Side-chain replacements in an antibody Fv against a HicB family protein

The target, a HicB family protein from Comamonadaceae (possibly one domain of it): MPAVHEAREIVVNVYYSQEARGFWAESPDLNGLAASGDTRAEVEQEARWAAETIYEYQGRGEPPNLVFRDAKISEE

The starting Fv: VH: QVQLTESGPGLVAPSQSLSITCTVSGFSLTDYRVHWVRQPPGKGLEWLVVISRDGGKYYNSALKSRLSISKDNSKSQVFLKMNSLQTDDTAMYYCARFSGHSYWGQGTTLTVSS VL: DIELTQSPATLSVTPGDSVSLSCRASQSIYFFLHWYQQKSHESPRLLIKYVLQLMSGIPSRFSGSGSGTDFTLSINSVETEDFGMYFCQQDNLEYATFGGGTKLEIK

This is the structural model for those sequences.
């Protein structure tokens, strides 16, 4: 199957929980992407696997690069 | 290869204390948290306690007064203690790492009986 | 503390049937809900992580859905190796909670 779109980035928001001393992630660009981990490296690896899994089920080939951003839950 | 192995006393009398050890390999306790979970015969899974990579501890609120957890990072060992055992503490006791593919030991059976 | 309620407690089915297992959380846990299978005399096995993410080596007849407080594990065309216990789990990085389990048994 030929590629039908150019490489684009999927934003992954990474949150740190000070209470748990761990990380979790979600993405506004890929519905259903979720990950957590004890280290930043782990949560990023988990997010990559999640994106690959979602793309495989959707028949879309390999996912584009993920862009990891530090994020905070609403400050209100 | 991630592995966890539980080692405990098997049989304990009521009112005594449980001490069990989880030995891990394939990962460092400075990087990952380790949980304890028990399962009474024929029943469901009950989460007990976790020790985080930095030594932080979180307990099942119903059991907190009887539980303690510690670890020795250099020996790759996590230690669980439970005081004031009663017969309903009879269960399979597991240690586990939930990150990744969720890695569990094979469990060690504790029987609390007179 | 977050509680997880699984229903039904027991499902009796014939191989080839399709089934759904329910897990309800006492408060929102977003997508941080996982599903385990446990067969007799074995440790639990992770089937699905984060509601939707089927683990490597798990058959595609398993799927998950839901968000927030209501979650479902579906098995399309149950096979004989699928009989056993199923548990949902939340893990908010501070503590974990397991549901009471659903026993899937042959009718």
């Amino acid at each position: 199957m030929p590629a039908v779109h150019e490489a684009r980035e999927i934003v992954v928001n990474v949150y740190y929980s000070q209470e748990a001393r761990g990380f979790w992630a979600e993405s506004p660009d890929l519905n259903g992407l979720a990950a957590s981990g004890d280290t930043r490296a782990e949560v990023e690896q988990e997010a990559r696997w999640a994106a690959e899994t979602i793309y495989e089920y959707q028949g879309r080939g390999e996912p584009p690069n993920l862009v990891f951003r530090d994020a905070k839950i609403s400050e209100e | 290869q991630v592995q966890l192995t539980e080692s405990g006393p098997g049989l304990v009398a009521p009112s005594q204390s449980l001490s069990i050890t989880c030995t891990v390999s394939g990962f460092s306790l400075t990087d990952y948290r380790v949980h304890w979970v028990r399962q009474p015969p024929g029943k469901g899974l009950e989460w007990l306690v976790v020790i985080s990579r930095d030594g932080g501890k979180y307990y099942n609120s119903a059991l907190k007064s009887r539980l303690s957890i510690s670890k020795d990072n250099s020996k790759s060992q996590v230690f669980l203690k439970m005081n004031s055992l009663q017969t309903d503490d009879t269960a399979m006791y597991y240690c586990a790492r939930f990150s990744g593919h969720s890695y569990w030991g094979q469990g060690t059976t504790l029987t609390v009986s007179s | 503390d977050i509680e997880l309620t699984q229903s039904p407690a027991t499902l009796s089915v014939t191989p080839g049937d399709s089934v759904s297992l329910s897990c309800r959380a006492s408060q929102s846990i977003y997508f941080f809900l996982h599903w385990y299978q446990q067969k007799s005399h074995e440790s639990p096995r992770l089937l699905i992580k984060y509601v939707l993410q089927l683990m490597s080596g798990i058959p595609s007849r398993f799927s998950g859905s839901g968000s927030g407080t209501d979650f479902t594990l579906s098995i399309n065309s149950v096979e004989t190796e699928d009989f056993g216990m199923y548990f949902c789990q939340q893990d908010n990085l501070e503590y974990a909670t397991f549901g009471g389990g659903t026993k899937l048994e042959i009718k």

The site spans target strands (R21, G22, W24, A35 to G37), adjoining loops (E19, A20, A34, D38, T39) and a helical face (E42, E46, W49, T53). HC and LC denote the antibody's heavy and light chains, numbered sequentially along each. All structures and binding effects here are computed, and nothing has been measured.

The first design, HC S52A/LC L93A, scores far below the starting Fv. In CDR-L3, LC L93 rests against target A20, G22, F23 and S36, while HC S52 only grazes target R21. Alanine would give up much of the leucine's contact, a plausible cost, though the variant has no reliable pose to confirm it.

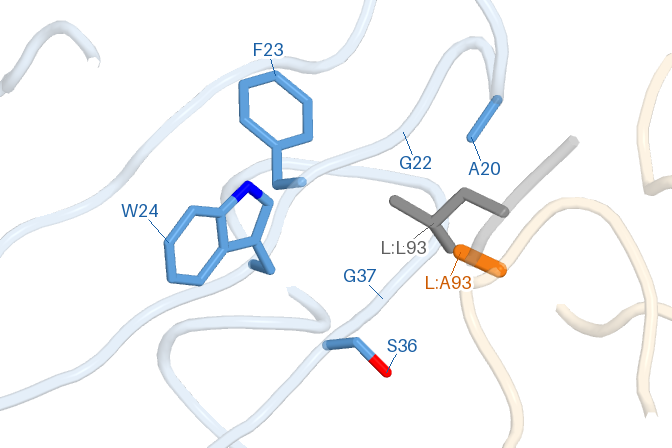
LC L93A near target A20, G22, F23 and S36, with the old side chain gray, the new one orange and target residues blue. The close-ups each come from a single predicted structure, whose polar contacts are dashed; the text follows the consensus of the predictions, so the two can differ.

LC Y50V/L93R comes out far behind in the prediction, with no dependable pose. LC Y50, in CDR-L2, lies against target A34 and A35 and hydrogen bonds to S36, including its backbone. Valine has neither the ring nor the hydroxyl, which could explain the drop whatever the arginine does.

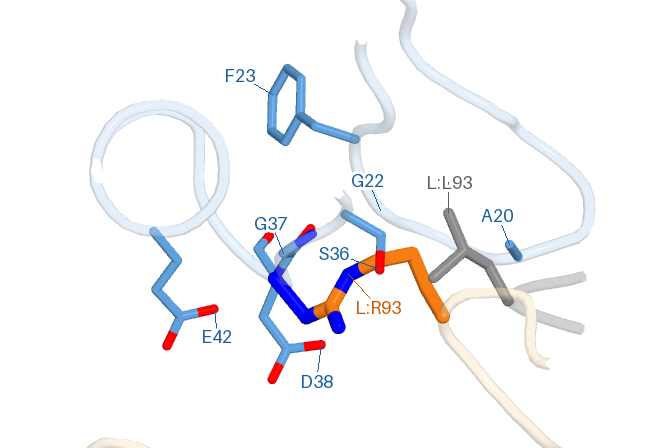
LC L93R with target A20, G22, S36 and D38.

With HC R53F/LC L93Y, the modelled interface deteriorates sharply. HC R53, in CDR-H2, hydrogen bonds to the backbone of target D38, which a phenylalanine side chain cannot do. Tyrosine also brings a rigid ring to the leucine's spot. The pose is uncertain, and either could be responsible.

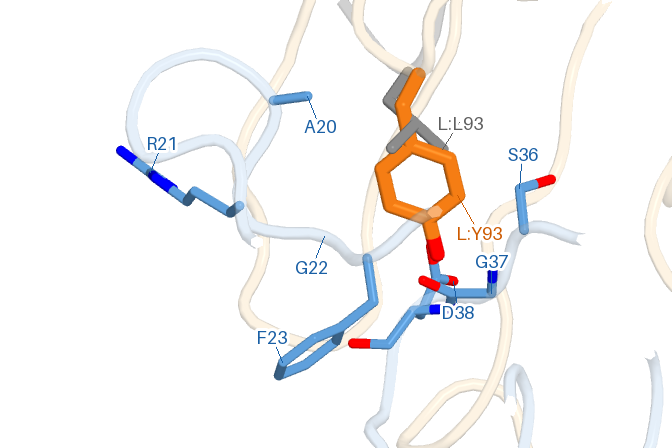
LC L93Y beside target A20, G22, F23 and S36.

LC Y50P/L54N is expected to be a much weaker binder and cannot be placed with confidence. LC L54 has no steady target contact, so suspicion falls on losing the tyrosine's bonds to target S36. Proline could also distort the loop.

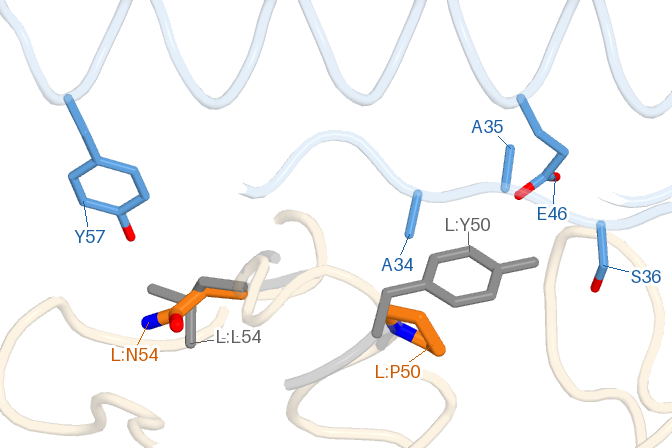
LC Y50P/L54N laid onto the earlier design's pose, with target A34, A35, S36 and E46.

HC S99N/LC Y50K scores far below the start, again without a trustworthy pose. HC S99, in CDR-H3, hydrogen bonds to target E42, and the longer asparagine may not preserve that geometry. Lysine is a flexible substitute for a flat ring lying on two target alanines.

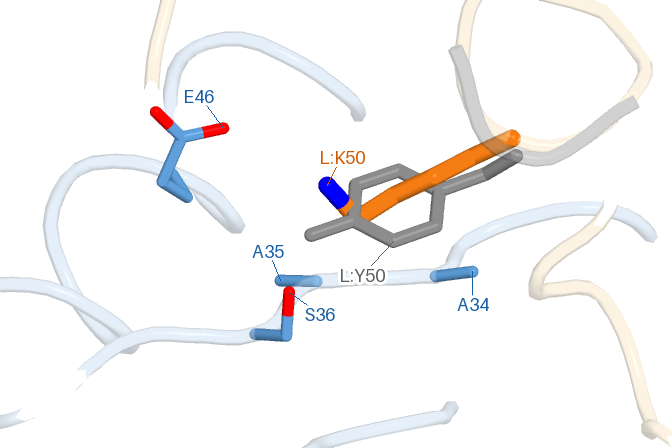
LC Y50K with target A34, A35, S36 and E46.

HC Y58H/LC Q53W comes out behind in the prediction. HC Y58 touches target E19 and A20 and hydrogen bonds to the E19 backbone, which the shorter histidine may not reach. Tryptophan adds bulk where LC Q53 meets target A50. The pose is too uncertain to separate these possibilities.

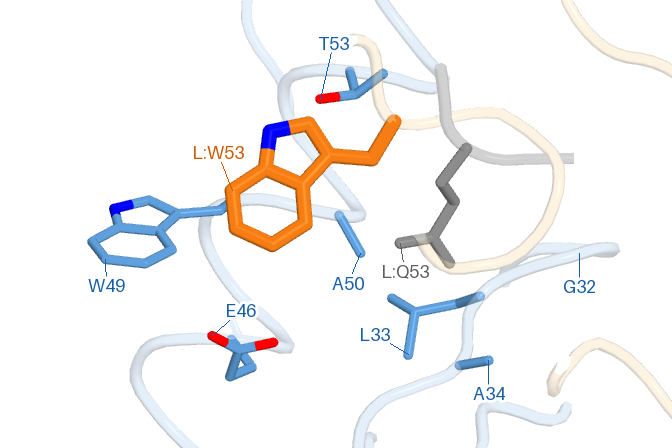
LC Q53W near target E46, W49, A50 and T53.

For HC R33N/G100H, predicted binding is much weaker and no convincing pose emerges. HC R33, in CDR-H1, forms a salt bridge with target D38 and hydrogen bonds to the backbone of A20 and R21. Asparagine lacks its charge and reach. HC G100 only brushes target E42 and E46, and the histidine's own effect is unknown.

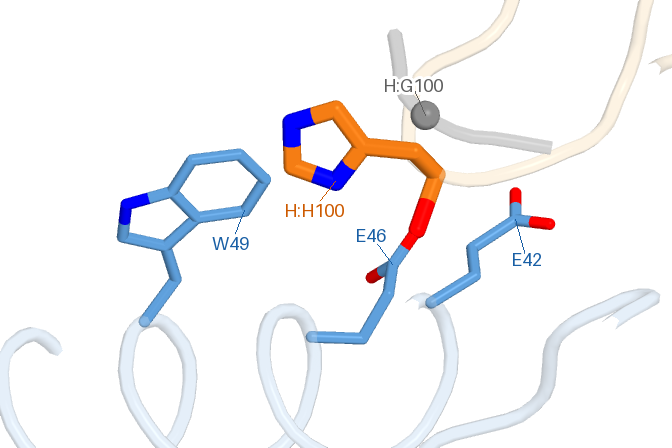
HC G100H facing target E42, E46 and W49.

HC R33G/D54T also falls far behind in the prediction. Glycine removes the whole arginine side chain, while threonine takes away an acid resting against target R21. Both lose favorable electrostatics, I would infer, although the new pose is unreliable. The start remains the running best.

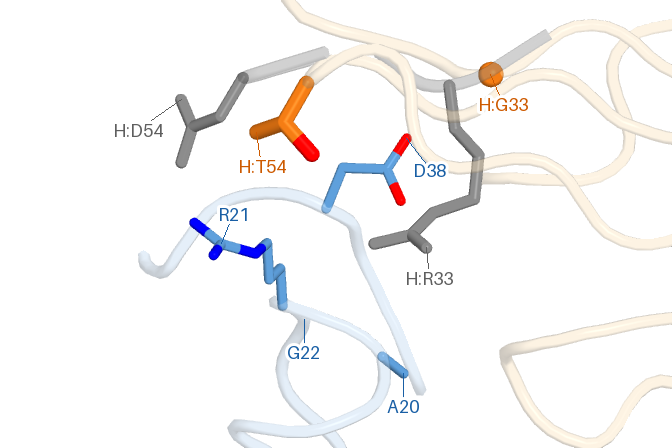
HC R33G/D54T with target A20, R21, G22 and D38.

HC G56F/LC L93K scores above the start and becomes the running best. HC G56 scarcely reaches target R21, whereas phenylalanine lies against it, and aromatic rings generally pair well with arginine. LC K93 trades the leucine's contacts with target A20, G22 and F23 for G37 and a salt bridge to D38, keeping S36. Both look useful, but their shares are unresolved. Lysine's flexible reach may matter, and the earlier arginine here cannot be judged apart from the loss of LC Y50.

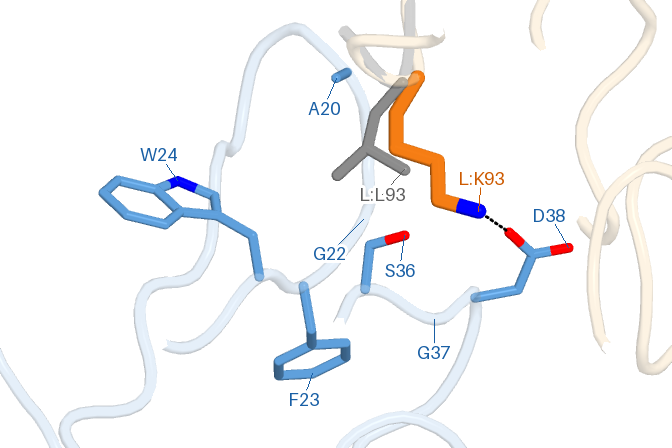
LC L93K with target A20, S36, G37 and D38.

With HC D54Q/LC Y50N, the modelled interface deteriorates badly and the pose becomes doubtful. In the running best, HC D54 forms a salt bridge with target R21, and LC Y50 hydrogen bonds to target E46 as well as S36. Glutamine drops the charge, and asparagine probably cannot span the tyrosine's contacts.

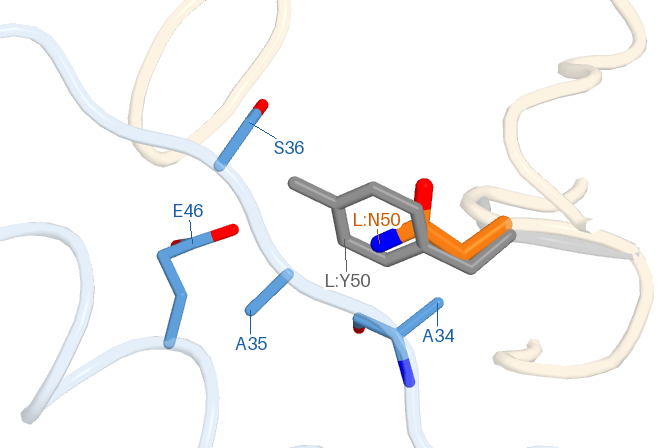
LC Y50N laid onto the earlier design's pose, near target A34, A35, S36 and E46.

HC D31Q/LC E94T is expected to be a stronger binder, and both replacements are carried forward. LC E94 puts a negative charge next to target E19; threonine keeps the contacts with E19 and A20 without it. HC position 31 only skims target D38 and T39 before and after, but it too sheds an acid near an acid. Less repulsion is the likely explanation. Elsewhere, LC Q53 gains a hydrogen bond to the target A34 backbone, while LC contacts with target W49 and the bond to E46 from LC Y50 disappear.

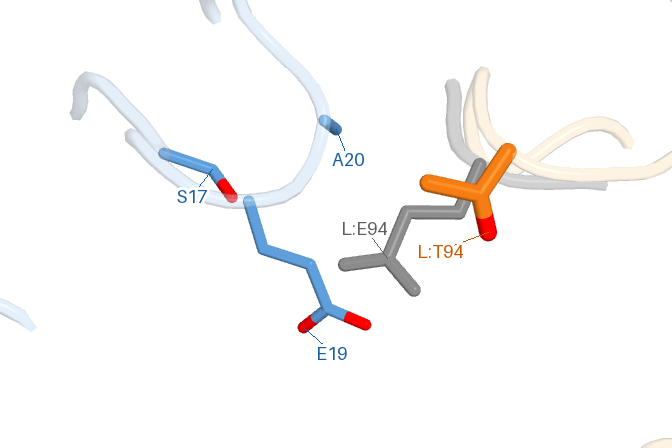
LC E94T beside target S17, E19 and A20.

HC G100L/LC Q53R comes out ahead in the prediction and is the new running best. HC L100 fills space that glycine left open against target E42, E46 and W49, and its backbone hydrogen bonds to E46. LC R53 gives up the glutamine's contacts with target A34 and A50, but keeps T53, meets W49 and forms a salt bridge with E46. Together they seem to suit a helix that is both acidic and aromatic, though neither is tested alone. LC Y30 also gains contact with target A34 and a hydrogen bond to the G32 backbone.

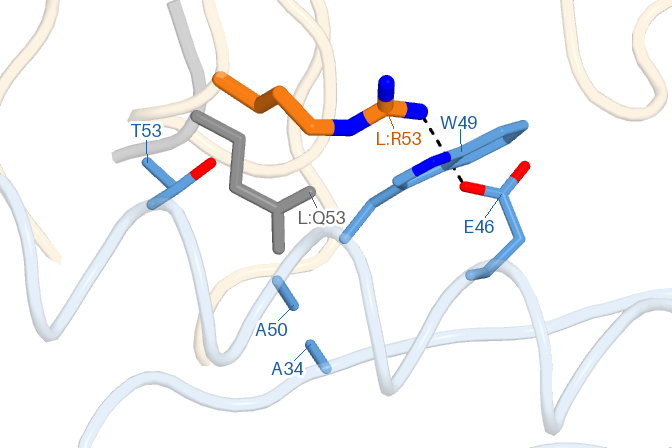
LC Q53R with target E46, W49, A50 and T53.

HC R33D/LC R53K scores far below the running best, without a credible pose. Aspartate puts a negative charge where arginine paired with target D38, which I would expect to be the larger problem. Lysine keeps the charge facing target E46, but this pair cannot show whether it is an adequate substitute.

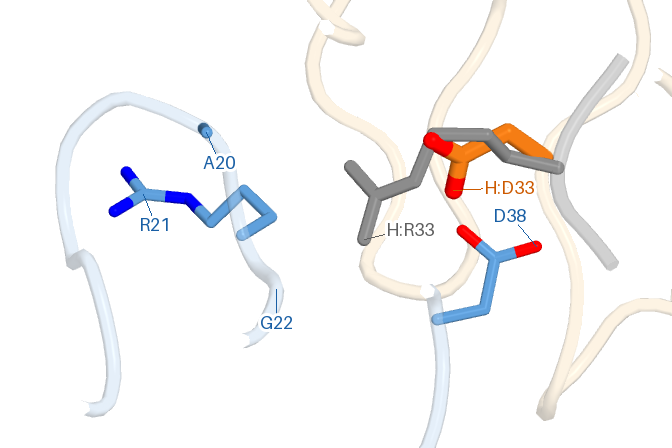
HC R33D near target A20, R21, G22 and D38.

HC R53N/F56G is expected to be a much weaker binder. HC N53 loses the hydrogen bond to the target D38 backbone and hardly reaches T39, while glycine gives up the ring's contact with target R21. LC Y30 also loses its hold on target G32 and A34. The smaller side chains appear to loosen CDR-H2, but the cost cannot be divided between them.

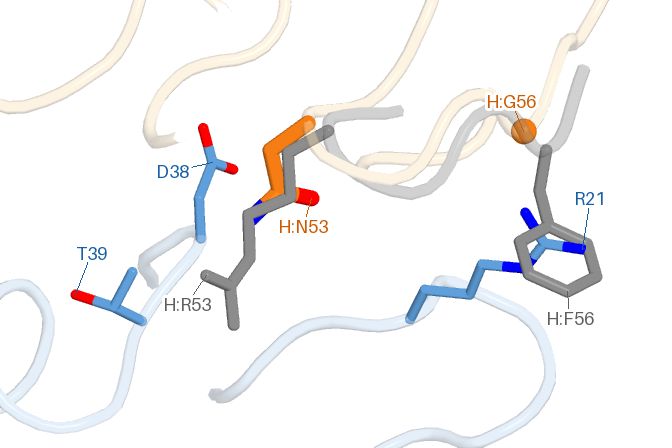
HC R53N/F56G with target R21, D38 and T39.

With HC S99R/LC Y30N, the modelled interface deteriorates markedly and no reliable pose remains. Arginine could complement target E42 in charge, but may be too large for the serine's place. Asparagine meanwhile removes the CDR-L1 tyrosine that reaches target G32 and A34.

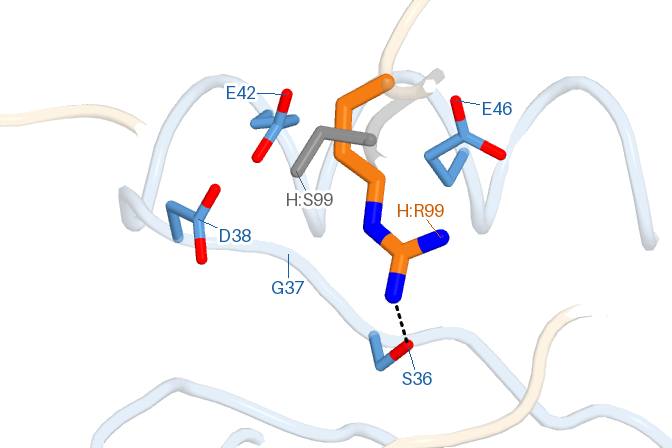
HC S99R near target D38, E42 and E46.

The overall best carries HC D31Q/G56F/G100L and LC Q53R/L93K/E94T. It scores far above the start, with a confidently modelled interface.

Its sequence: VH: QVQLTESGPGLVAPSQSLSITCTVSGFSLTQYRVHWVRQPPGKGLEWLVVISRDGFKYYNSALKSRLSISKDNSKSQVFLKMNSLQTDDTAMYYCARFSLHSYWGQGTTLTVSS VL: DIELTQSPATLSVTPGDSVSLSCRASQSIYFFLHWYQQKSHESPRLLIKYVLRLMSGIPSRFSGSGSGTDFTLSINSVETEDFGMYFCQQDNKTYATFGGGTKLEIK

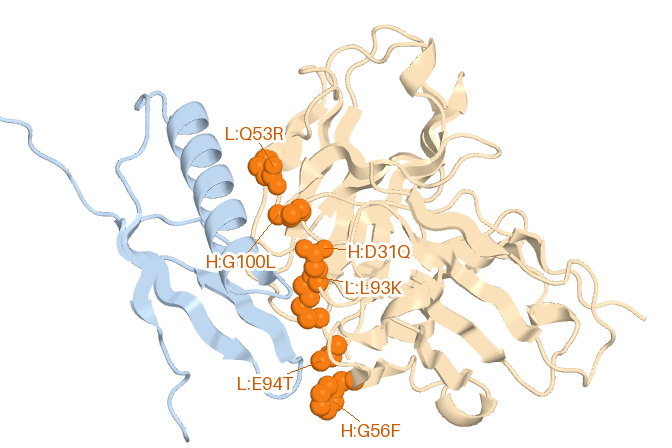
The whole final complex, with the target pale blue, the binder pale orange and side chains that differ from the start as orange spheres.

The predictions favor long basic side chains aimed at this target's acids: HC R33 and HC R53 at D38, and LC K49 and LC R53 at E46. LC K93 fits beside target S36 and G37, although its salt bridge to D38 is absent from the final model. Along the target's A34 to S36 stretch they favor aromatics, with LC Y50 supplying both a ring and hydrogen bonds, flanked by LC F32 and LC Y30. HC F56 covers target R21, HC Y58 bonds to the E19 and A20 backbone, and HC L100 offers hydrophobic bulk to W49, with a small polar HC S99 facing E42.

They disfavor acids near target E19 or D38, shortening the two HC arginines, and replacing LC Y50 or HC S99. Every design pairs two replacements, so the firmest warnings are the recurring ones, at HC R33 and LC Y50.